Side-chain changes in a minibinder against a peroxiredoxin

The target was a peroxiredoxin from the Terrabacteria group.

Target sequence: MTGKAVISLTTGLEDPERVTVAFLVAVGAAEEGRPTLMFLTKEAVRLVVPGTATGTACTGCPPLETLMKRYRAAGGTYLACPICVDAKGLDGTGFIDGAEVGGTVPMWRWIGDEGATTFSY

Starting binder sequence: SDEMIAKLPPETREAFARFAEKVAEVRARAASSSSSSSGTTTTVEFSRKEMNRIVELAEKDPKAQAVFNDLWERLMAAGPLEIVFSSS

The predicted pose of the binder on its target:
């Protein structure tokens, strides 16, 4: 019995369709009232840099920026792995609203006693 | 992962070896069930005590944190999971 969802996303805009699918799942979970976390590693950490999602739109899907707005409006949050953030020279203090720097330790603590349903992209 | 785990201190190695075995078991079970048309989520039960220990060790030791990251990635590759915790 758990309401929480974790979407683990390692892919960035080198594969915009995979990213879009991940956000469709994340939006679906968050809009159903689940506490939802996107755990970002590798290239996916770039997605929480302001402006990165602008202009990404896969055929037949809402624009990525629209999905990200819906996700945040539904209470969705992000953790961006600090090793990946550092490796890419990113400044974690400038990330979009709802995004923080954090690895597997704060992610596991976020899951807490309640558990979670997980998805990976 | 075996090579990464072997480089850990003895007490850390034992805890992460048990976690790695659990991950492998879950991946094998998920692979079996992926051919089913009903419910694709694999339920995985973790000991609360063991997972609290894993988290503590990963906070203290960058090598353990790297192992935790790797095993998490491997666990997630099993497909959708339902993570639950036992009281022991």
């Amino acid at each position: 019995m758990t309401g929480k969802a974790v979407i683990s996303l390692t892919t960035g805009l080198e594969d915009p369709e995979r990213v879009t699918v991940a956000f469709l799942v994340a939006v679906g979970a968050a809009e159903e009232g689940r506490p939802t976390l996107m755990f970002l590693t590798k290239e996916a950490v770039r997605l929480v840099v302001p402006g990165t999602a602008t202009g990404t739109a896969c055929t037949g899907c809402p624009p990525l920026e629209t999905l990200m707005k819906r996700y945040r409006a539904a209470g969705g949050t992000y953790l961006a792995c600090p090793i990946c953030v550092d490796a890419k020279g990113l400044d974690g203090t400038g990330f979009i609203d709802g995004a923080e720097v954090g690895g597997t330790v704060p992610m596991w603590r976020w899951i807490g006693d309640e558990g979670a349903t997980t998805f990976s992209y | 992962s075996d090579e990464m785990i072997a480089k850990l201190p003895p007490e850390t190695r034992e805890a992460f070896a048990r976690f790695a075995e659990k991950v492998a078991e879950v991946r094998a079970r998920a692979a079996s069930s992926s051919s089913s048309s009903s419910g694709t989520t694999t339920t995985v039960e973790f000991s609360r005590k063991e997972m609290n220990r894993i988290v503590e060790l990963a906070e203290k030791d960058p090598k353990a944190q790297a192992v935790f990251n790797d095993l998490w990635e491997r666990l997630m590759a099993a497909g959708p999971l339902e993570i639950v915790f036992s009281s022991s």

All structures and binding changes described here were predicted by computer, and none was measured.

The first variant combined E59L and E82R, and predicted affinity fell sharply. The binder's helical Glu59 had lain against target Val105 and formed a salt bridge with Arg109, while Glu82, on a binder strand, had hydrogen-bonded to target Thr117. Leucine cannot form that salt bridge, which may have mattered, but the variant could not be placed reliably on the target and neither change was isolated.

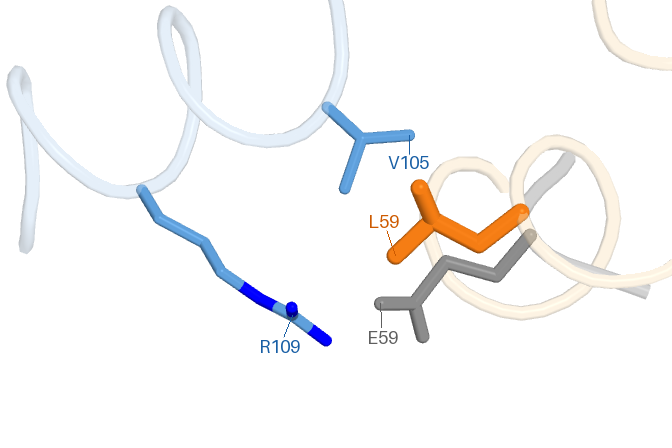
E59L near target Val105 and Arg109, with the variant overlaid on the earlier pose, the old side chain gray, the new one orange and target residues blue. These views use one predicted model apiece and draw its polar contacts as dashes; the text counts only contacts that most of the models share.

E73D with E82Y was computed to be strongly unfavorable. The binder's helical Glu73 had paired with target Lys42, a partner that the shorter aspartate might struggle to reach, and tyrosine replaced the acid that bonded to target Thr117. With no dependable pose, the cause remained uncertain, and the starting binder stayed the working design.

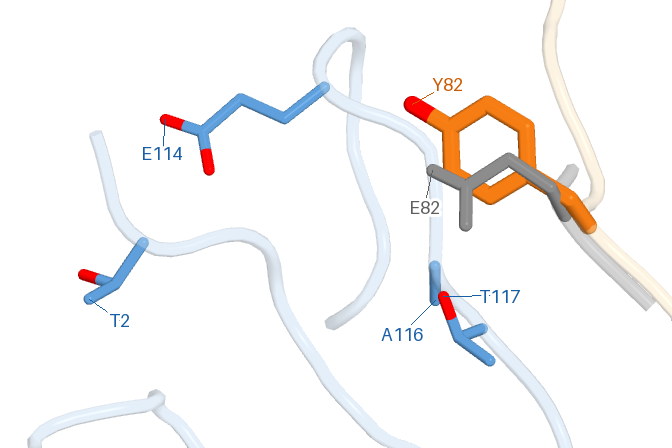
E82Y with target Thr2, Glu114, Ala116 and Thr117.

With A28R and S87D, predicted affinity rose. Neither binder position, the first in a helix and the second in a loop, touched the target consistently before or after, so contacts did not explain the gain. Both changes entered the working design.

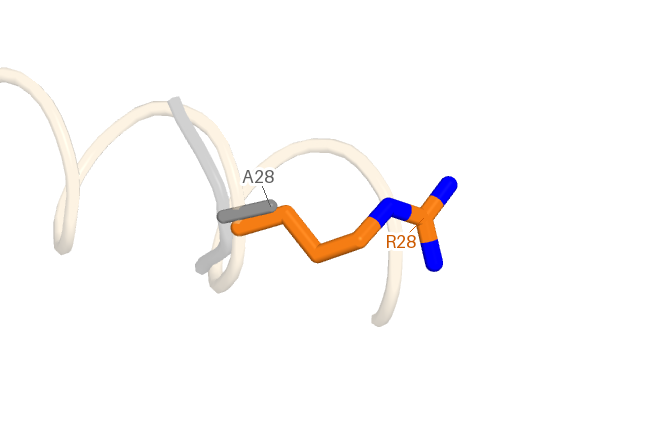
A28R, with no target residue close enough to show.

R48L and E82V together left predicted affinity about level. The binder's Leu48 still rested against target Asp113 but lacked the arginine's salt bridge, and Val82 only grazed target Ala116 and Thr117, without the glutamate's hydrogen bond. Those polar links appeared dispensable here. The variant was set aside.

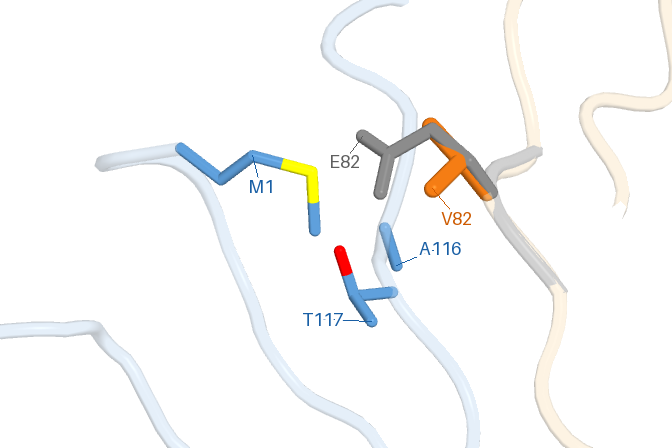
E82V with target Met1, Ala116 and Thr117.

The pairing of Q65D and N69H was computed to be favorable. On one binder helix, Gln65 and Asn69 had both hydrogen-bonded to target Thr104. Afterward Asp65 merely brushed target Val105, while His69 lay against target Thr41 and Cys81. The imidazole ring's fit against these loop residues may have outweighed the lost bonds, though the changes were not tested separately. Both were kept.

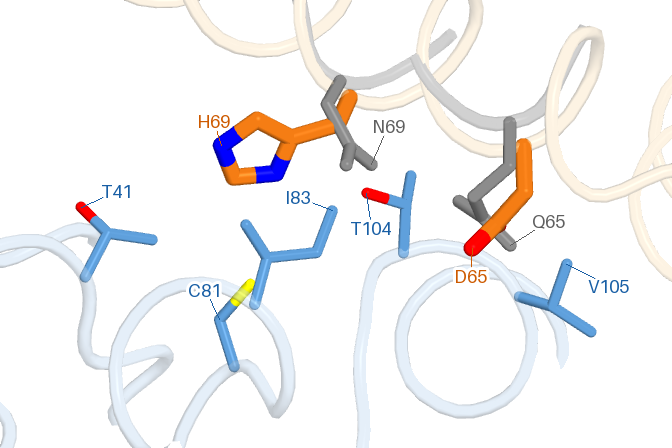
N69H and Q65D with target Thr41, Cys81, Ile83, Thr104 and Val105.

Predicted affinity rose again with S35A, T41P and V55Y. In the binder, Ala35 made no lasting target contact and the loop residue Pro41 only skimmed target Thr117. Helical Val55 had touched target Trp108 and Arg109, and Tyr55 covered Val105 as well. The binder's Leu75, Met76 and Phe85 also gained contacts, with target Trp108, Ser120 and Gly112 respectively. A broad ring plausibly suited this largely nonpolar helix face, but credit belonged to the set, which was carried forward whole.

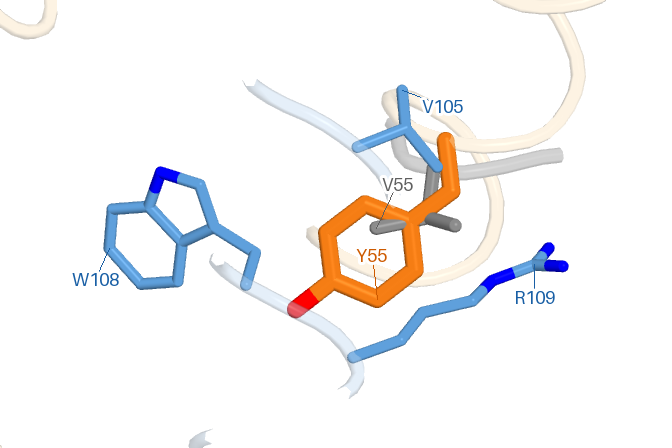
V55Y with target Val105, Trp108 and Arg109.

Y55L with E56D was computed to be unfavorable. The binder's Leu55 held on to target Trp108 and Arg109 but no longer reached Val105, and contacts from binder Glu59, Met76 and Phe85 also thinned. Asp56 gained a salt bridge to target Arg109 that Glu56 had not made, which apparently could not offset the lost packing. The working design kept Tyr55 and Glu56.

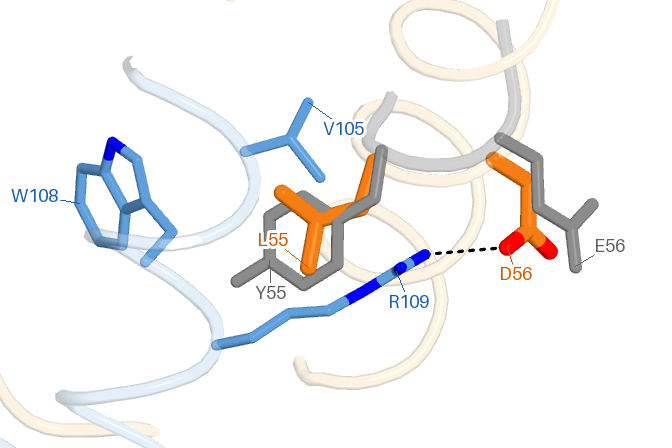
Y55L and E56D with target Val105, Trp108 and Arg109.

T40G and A77G made little difference to predicted affinity and were not adopted. These binder positions, in a loop and a helix, had no persistent target contact in either form. The salt bridge from binder Glu73 to target Lys42 disappeared, suggesting that this design did not depend on it.

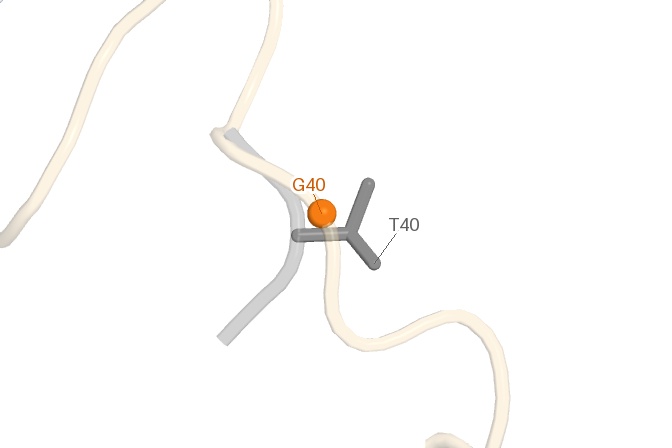
T40G, with no target residue near enough to draw.

A variant carrying Y55L, F68L and S86D was computed to be neutral. The binder's Phe68 had lain across Thr104, Val105 and Trp108 of the target helix. Both new leucines kept contact with Trp108 but missed Val105, while binder Trp72 now touched target Thr104. Asp86, like the serine before it, had no stable target partner. The smaller nonpolar pair seemed adequate, but the working design stood.

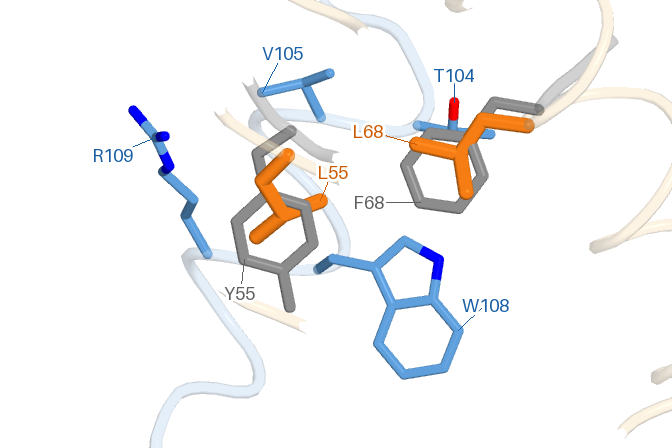
Y55L and F68L with target Thr104, Val105, Trp108 and Arg109.

Predicted affinity held steady with N52R and E56D, which were left behind. Binder position 52 stayed out of regular contact, and Asp56 again paired with target Arg109. The bridge brought no evident benefit, perhaps because binder Glu59 already supplied a countercharge. The result also pointed toward Y55L as the source of the earlier fall with E56D.

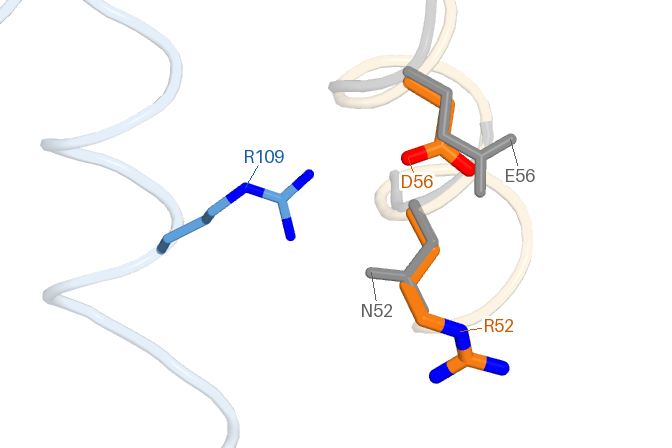
E56D and N52R with target Arg109.

Combining Y55L, E56D and F68L left predicted affinity essentially unchanged. Both binder leucines retained the target contacts of the rings they replaced, including Val105, and Asp56 bridged to target Arg109. This variant differed from the unfavorable Y55L and E56D pair only by F68L, so that change recovered the predicted loss, possibly by letting the binder helices settle differently. It did not displace the working design.

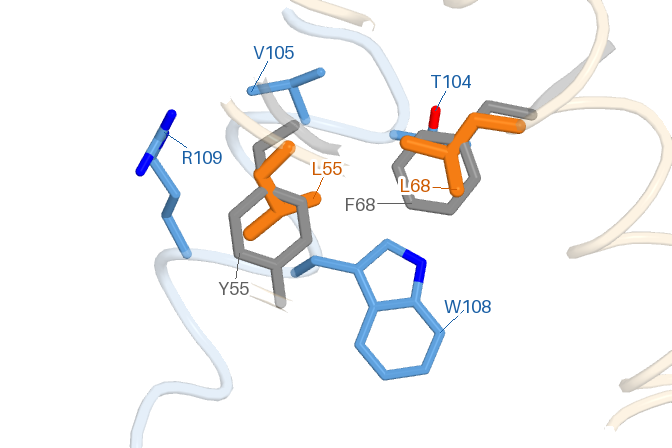
Y55L and F68L beside target Thr104, Val105, Trp108 and Arg109.

Y55L and F68L on their own were also computed to be neutral and were not kept. The binder's Leu55 touched only target Trp108, and Leu68 touched Thr104 and Trp108, while binder Trp72 extended to target Thr104 and Ile111. Coverage of Val105 was evidently optional with this pair, whereas contact with Trp108 persisted.

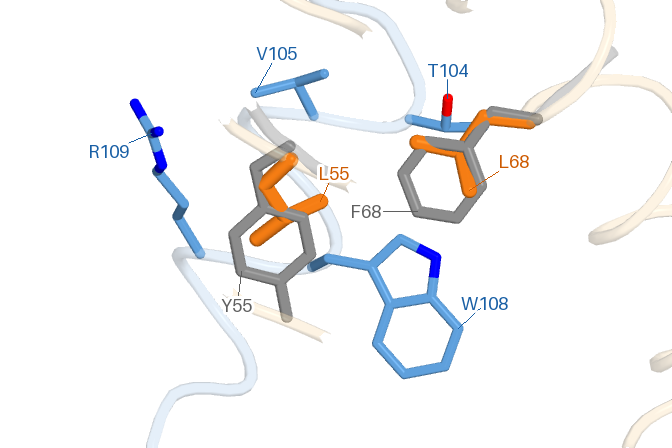
F68L and Y55L with target Thr104, Val105, Trp108 and Arg109.

With W72F and A78G, predicted affinity fell, and both were dropped. The binder's helical Trp72 had spanned target strand residues Val6, Ser8 and Phe39 and helix residues Met107 and Trp108, hydrogen-bonding to Ser8. Phe72, which has no hydrogen-bond donor in its ring, lost Val6 and Ser8 and picked up Thr104. Binder position 78 made no regular target contact, but glycine there could have loosened the helix, so the loss could not be assigned to the ring.

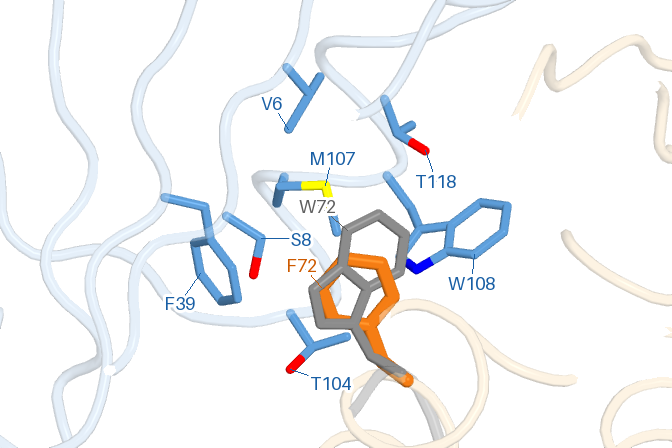
W72F with target Val6, Ser8, Phe39, Thr104, Met107, Trp108 and Thr118.

W72T with F85H was computed to be roughly neutral. The binder's small Thr72 gave up the target strands but touched Thr104 and hydrogen-bonded to Trp108, while binder Met76 shifted from target Ser8 and Ser120 to Met107. On the binder strand, Phe85 had packed against target Trp108, Ile111, Gly112, Asp113 and Gly115, whereas His85 instead bonded to the Gly112 backbone. New hydrogen bonds may have compensated for lost packing, and tryptophan at 72 was evidently replaceable in this combination. The working design was retained.

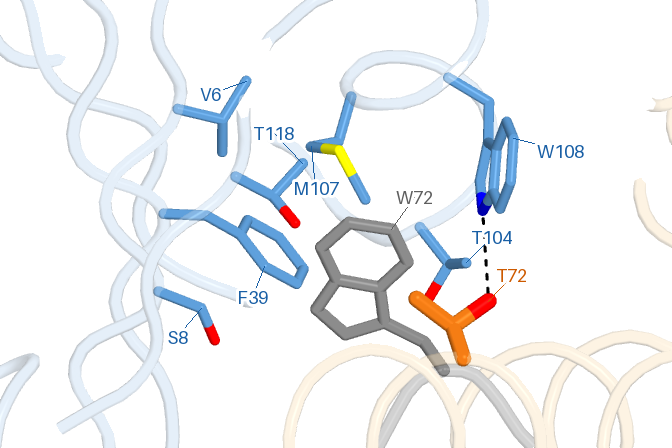
W72T with target Val6, Ser8, Phe39, Thr104, Met107, Trp108 and Thr118.

Predicted affinity fell steeply with Y55W and A66G, which were discarded. The binder's Trp55 touched target Trp108 and Arg109 but not Val105, and binder Trp72 lost its bond to target Ser8. Gly66, like the alanine, scarcely met target Ile83. These modest shifts did not account for so large a fall, although an oversized indole or a helix weakened by glycine might have.

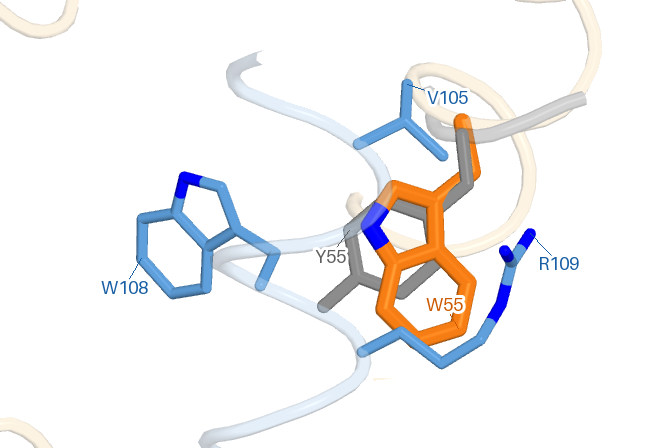
Y55W with target Val105, Trp108 and Arg109.

I54V, Y55L and F68L together produced no clear change in predicted affinity. Binder position 54 had no sustained target contact with either side chain, and the leucines preserved the rings' contacts along the target helix from Thr104 to Arg109. The pair again appeared to be an equivalent nonpolar surface and was not taken up.

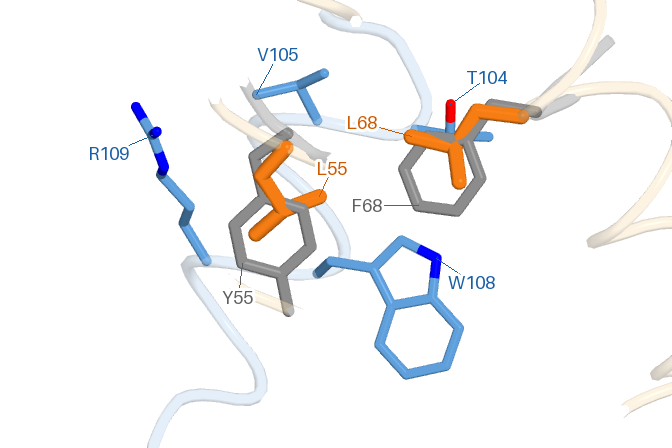
F68L and Y55L beside target Thr104, Val105, Trp108 and Arg109.

Y55I, F68L and E82R were jointly computed to be neutral, leaving the working design as it was. The binder's Ile55 and Leu68 both stayed on target Trp108 without reaching Val105. Arg82 leaned against target Ala116 in place of the glutamate's bond to Thr117. Its tolerance here cast suspicion on E59L in the first variant, though the surrounding sequence had since changed.

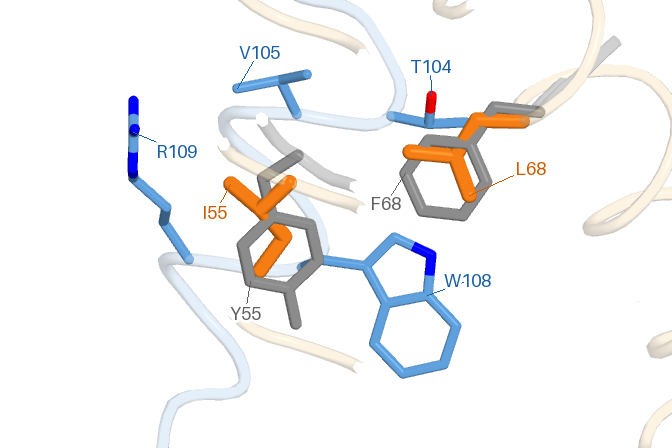
Y55I and F68L with target Thr104, Val105, Trp108 and Arg109.

The combination of Y55N and E82Y was computed to be unfavorable and was not retained. The binder's Asn55 touched only target Val105, abandoning Trp108 and Arg109, and binder Leu75 also came off Trp108. Tyr82 moved from target Thr117 to Ala116. A short polar amide probably covered the target's indole poorly, but E82Y had appeared in an earlier unfavorable variant and could have contributed.

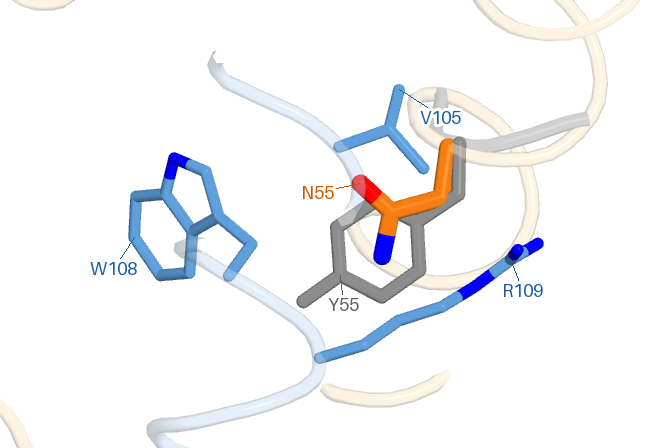
Y55N with target Val105, Trp108 and Arg109.

With Y55D, A66I and W72Y, predicted affinity fell markedly. The binder's Asp55, like asparagine, reached only target Val105. Tyr72 preserved the hydrogen bond to target Ser8 and much of the tryptophan's packing, though it lost Val6, and Ile66 hardly touched target Ile83. Putting a charge beside a nonpolar patch while withdrawing from Trp108 was a plausible cause, but the three changes were not separated.

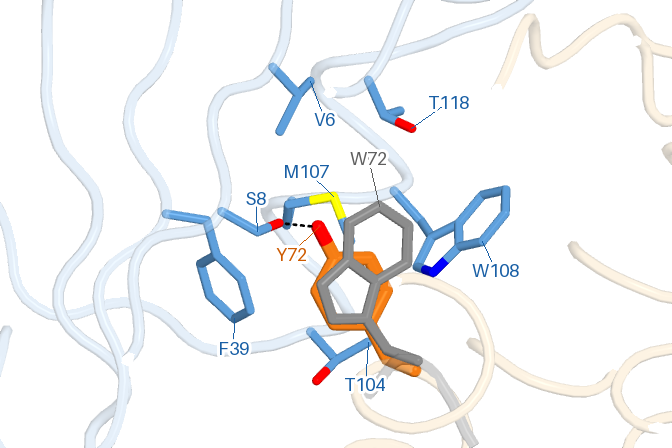
W72Y with target Val6, Ser8, Phe39, Thr104, Met107, Trp108 and Thr118.

The best design overall was the working design established by the sixth variant, carrying A28R, S35A, T41P, V55Y, Q65D, N69H and S87D. Its interface was modelled with confidence, and its predicted affinity was far above that of the start.

Final binder sequence: SDEMIAKLPPETREAFARFAEKVAEVRRRAASSSASSSGTPTTVEFSRKEMNRIYELAEKDPKADAVFHDLWERLMAAGPLEIVFSDS

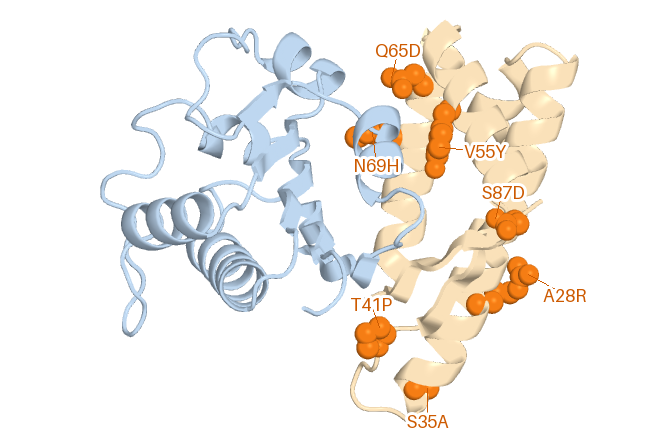
The final complex, with the target pale blue, the binder pale orange and side chains that differ from the start as orange spheres.

The predictions favored a nonpolar surface built around target Trp108, supplied by binder Phe46, Met51, Tyr55, Phe68, Trp72, Leu75, Ile83 and Phe85. Binder Leu81 and Ile83 also made backbone hydrogen bonds to the target strand at Thr118 and Ala116, with binder Met76 packed alongside. Position 55 did best with tyrosine, or with leucine or isoleucine when position 68 was also leucine. Histidine at 69, introduced with Asp65, fitted against target Thr41 and Cys81. Tryptophan at 72 linked the target's helix and strands, although threonine served together with His85.

Among the binder's charged residues, Glu59 opposite target Arg109 seemed worth preserving, while the salt bridges from positions 48, 56 and 73 appeared optional, and position 82 accepted valine or arginine. The predictions argued against short polar residues or tryptophan at 55, other aromatics at 72, tyrosine at 82, aspartate at 73 and glycine at helix positions 66 and 78, with the caution that each was seen only alongside other changes.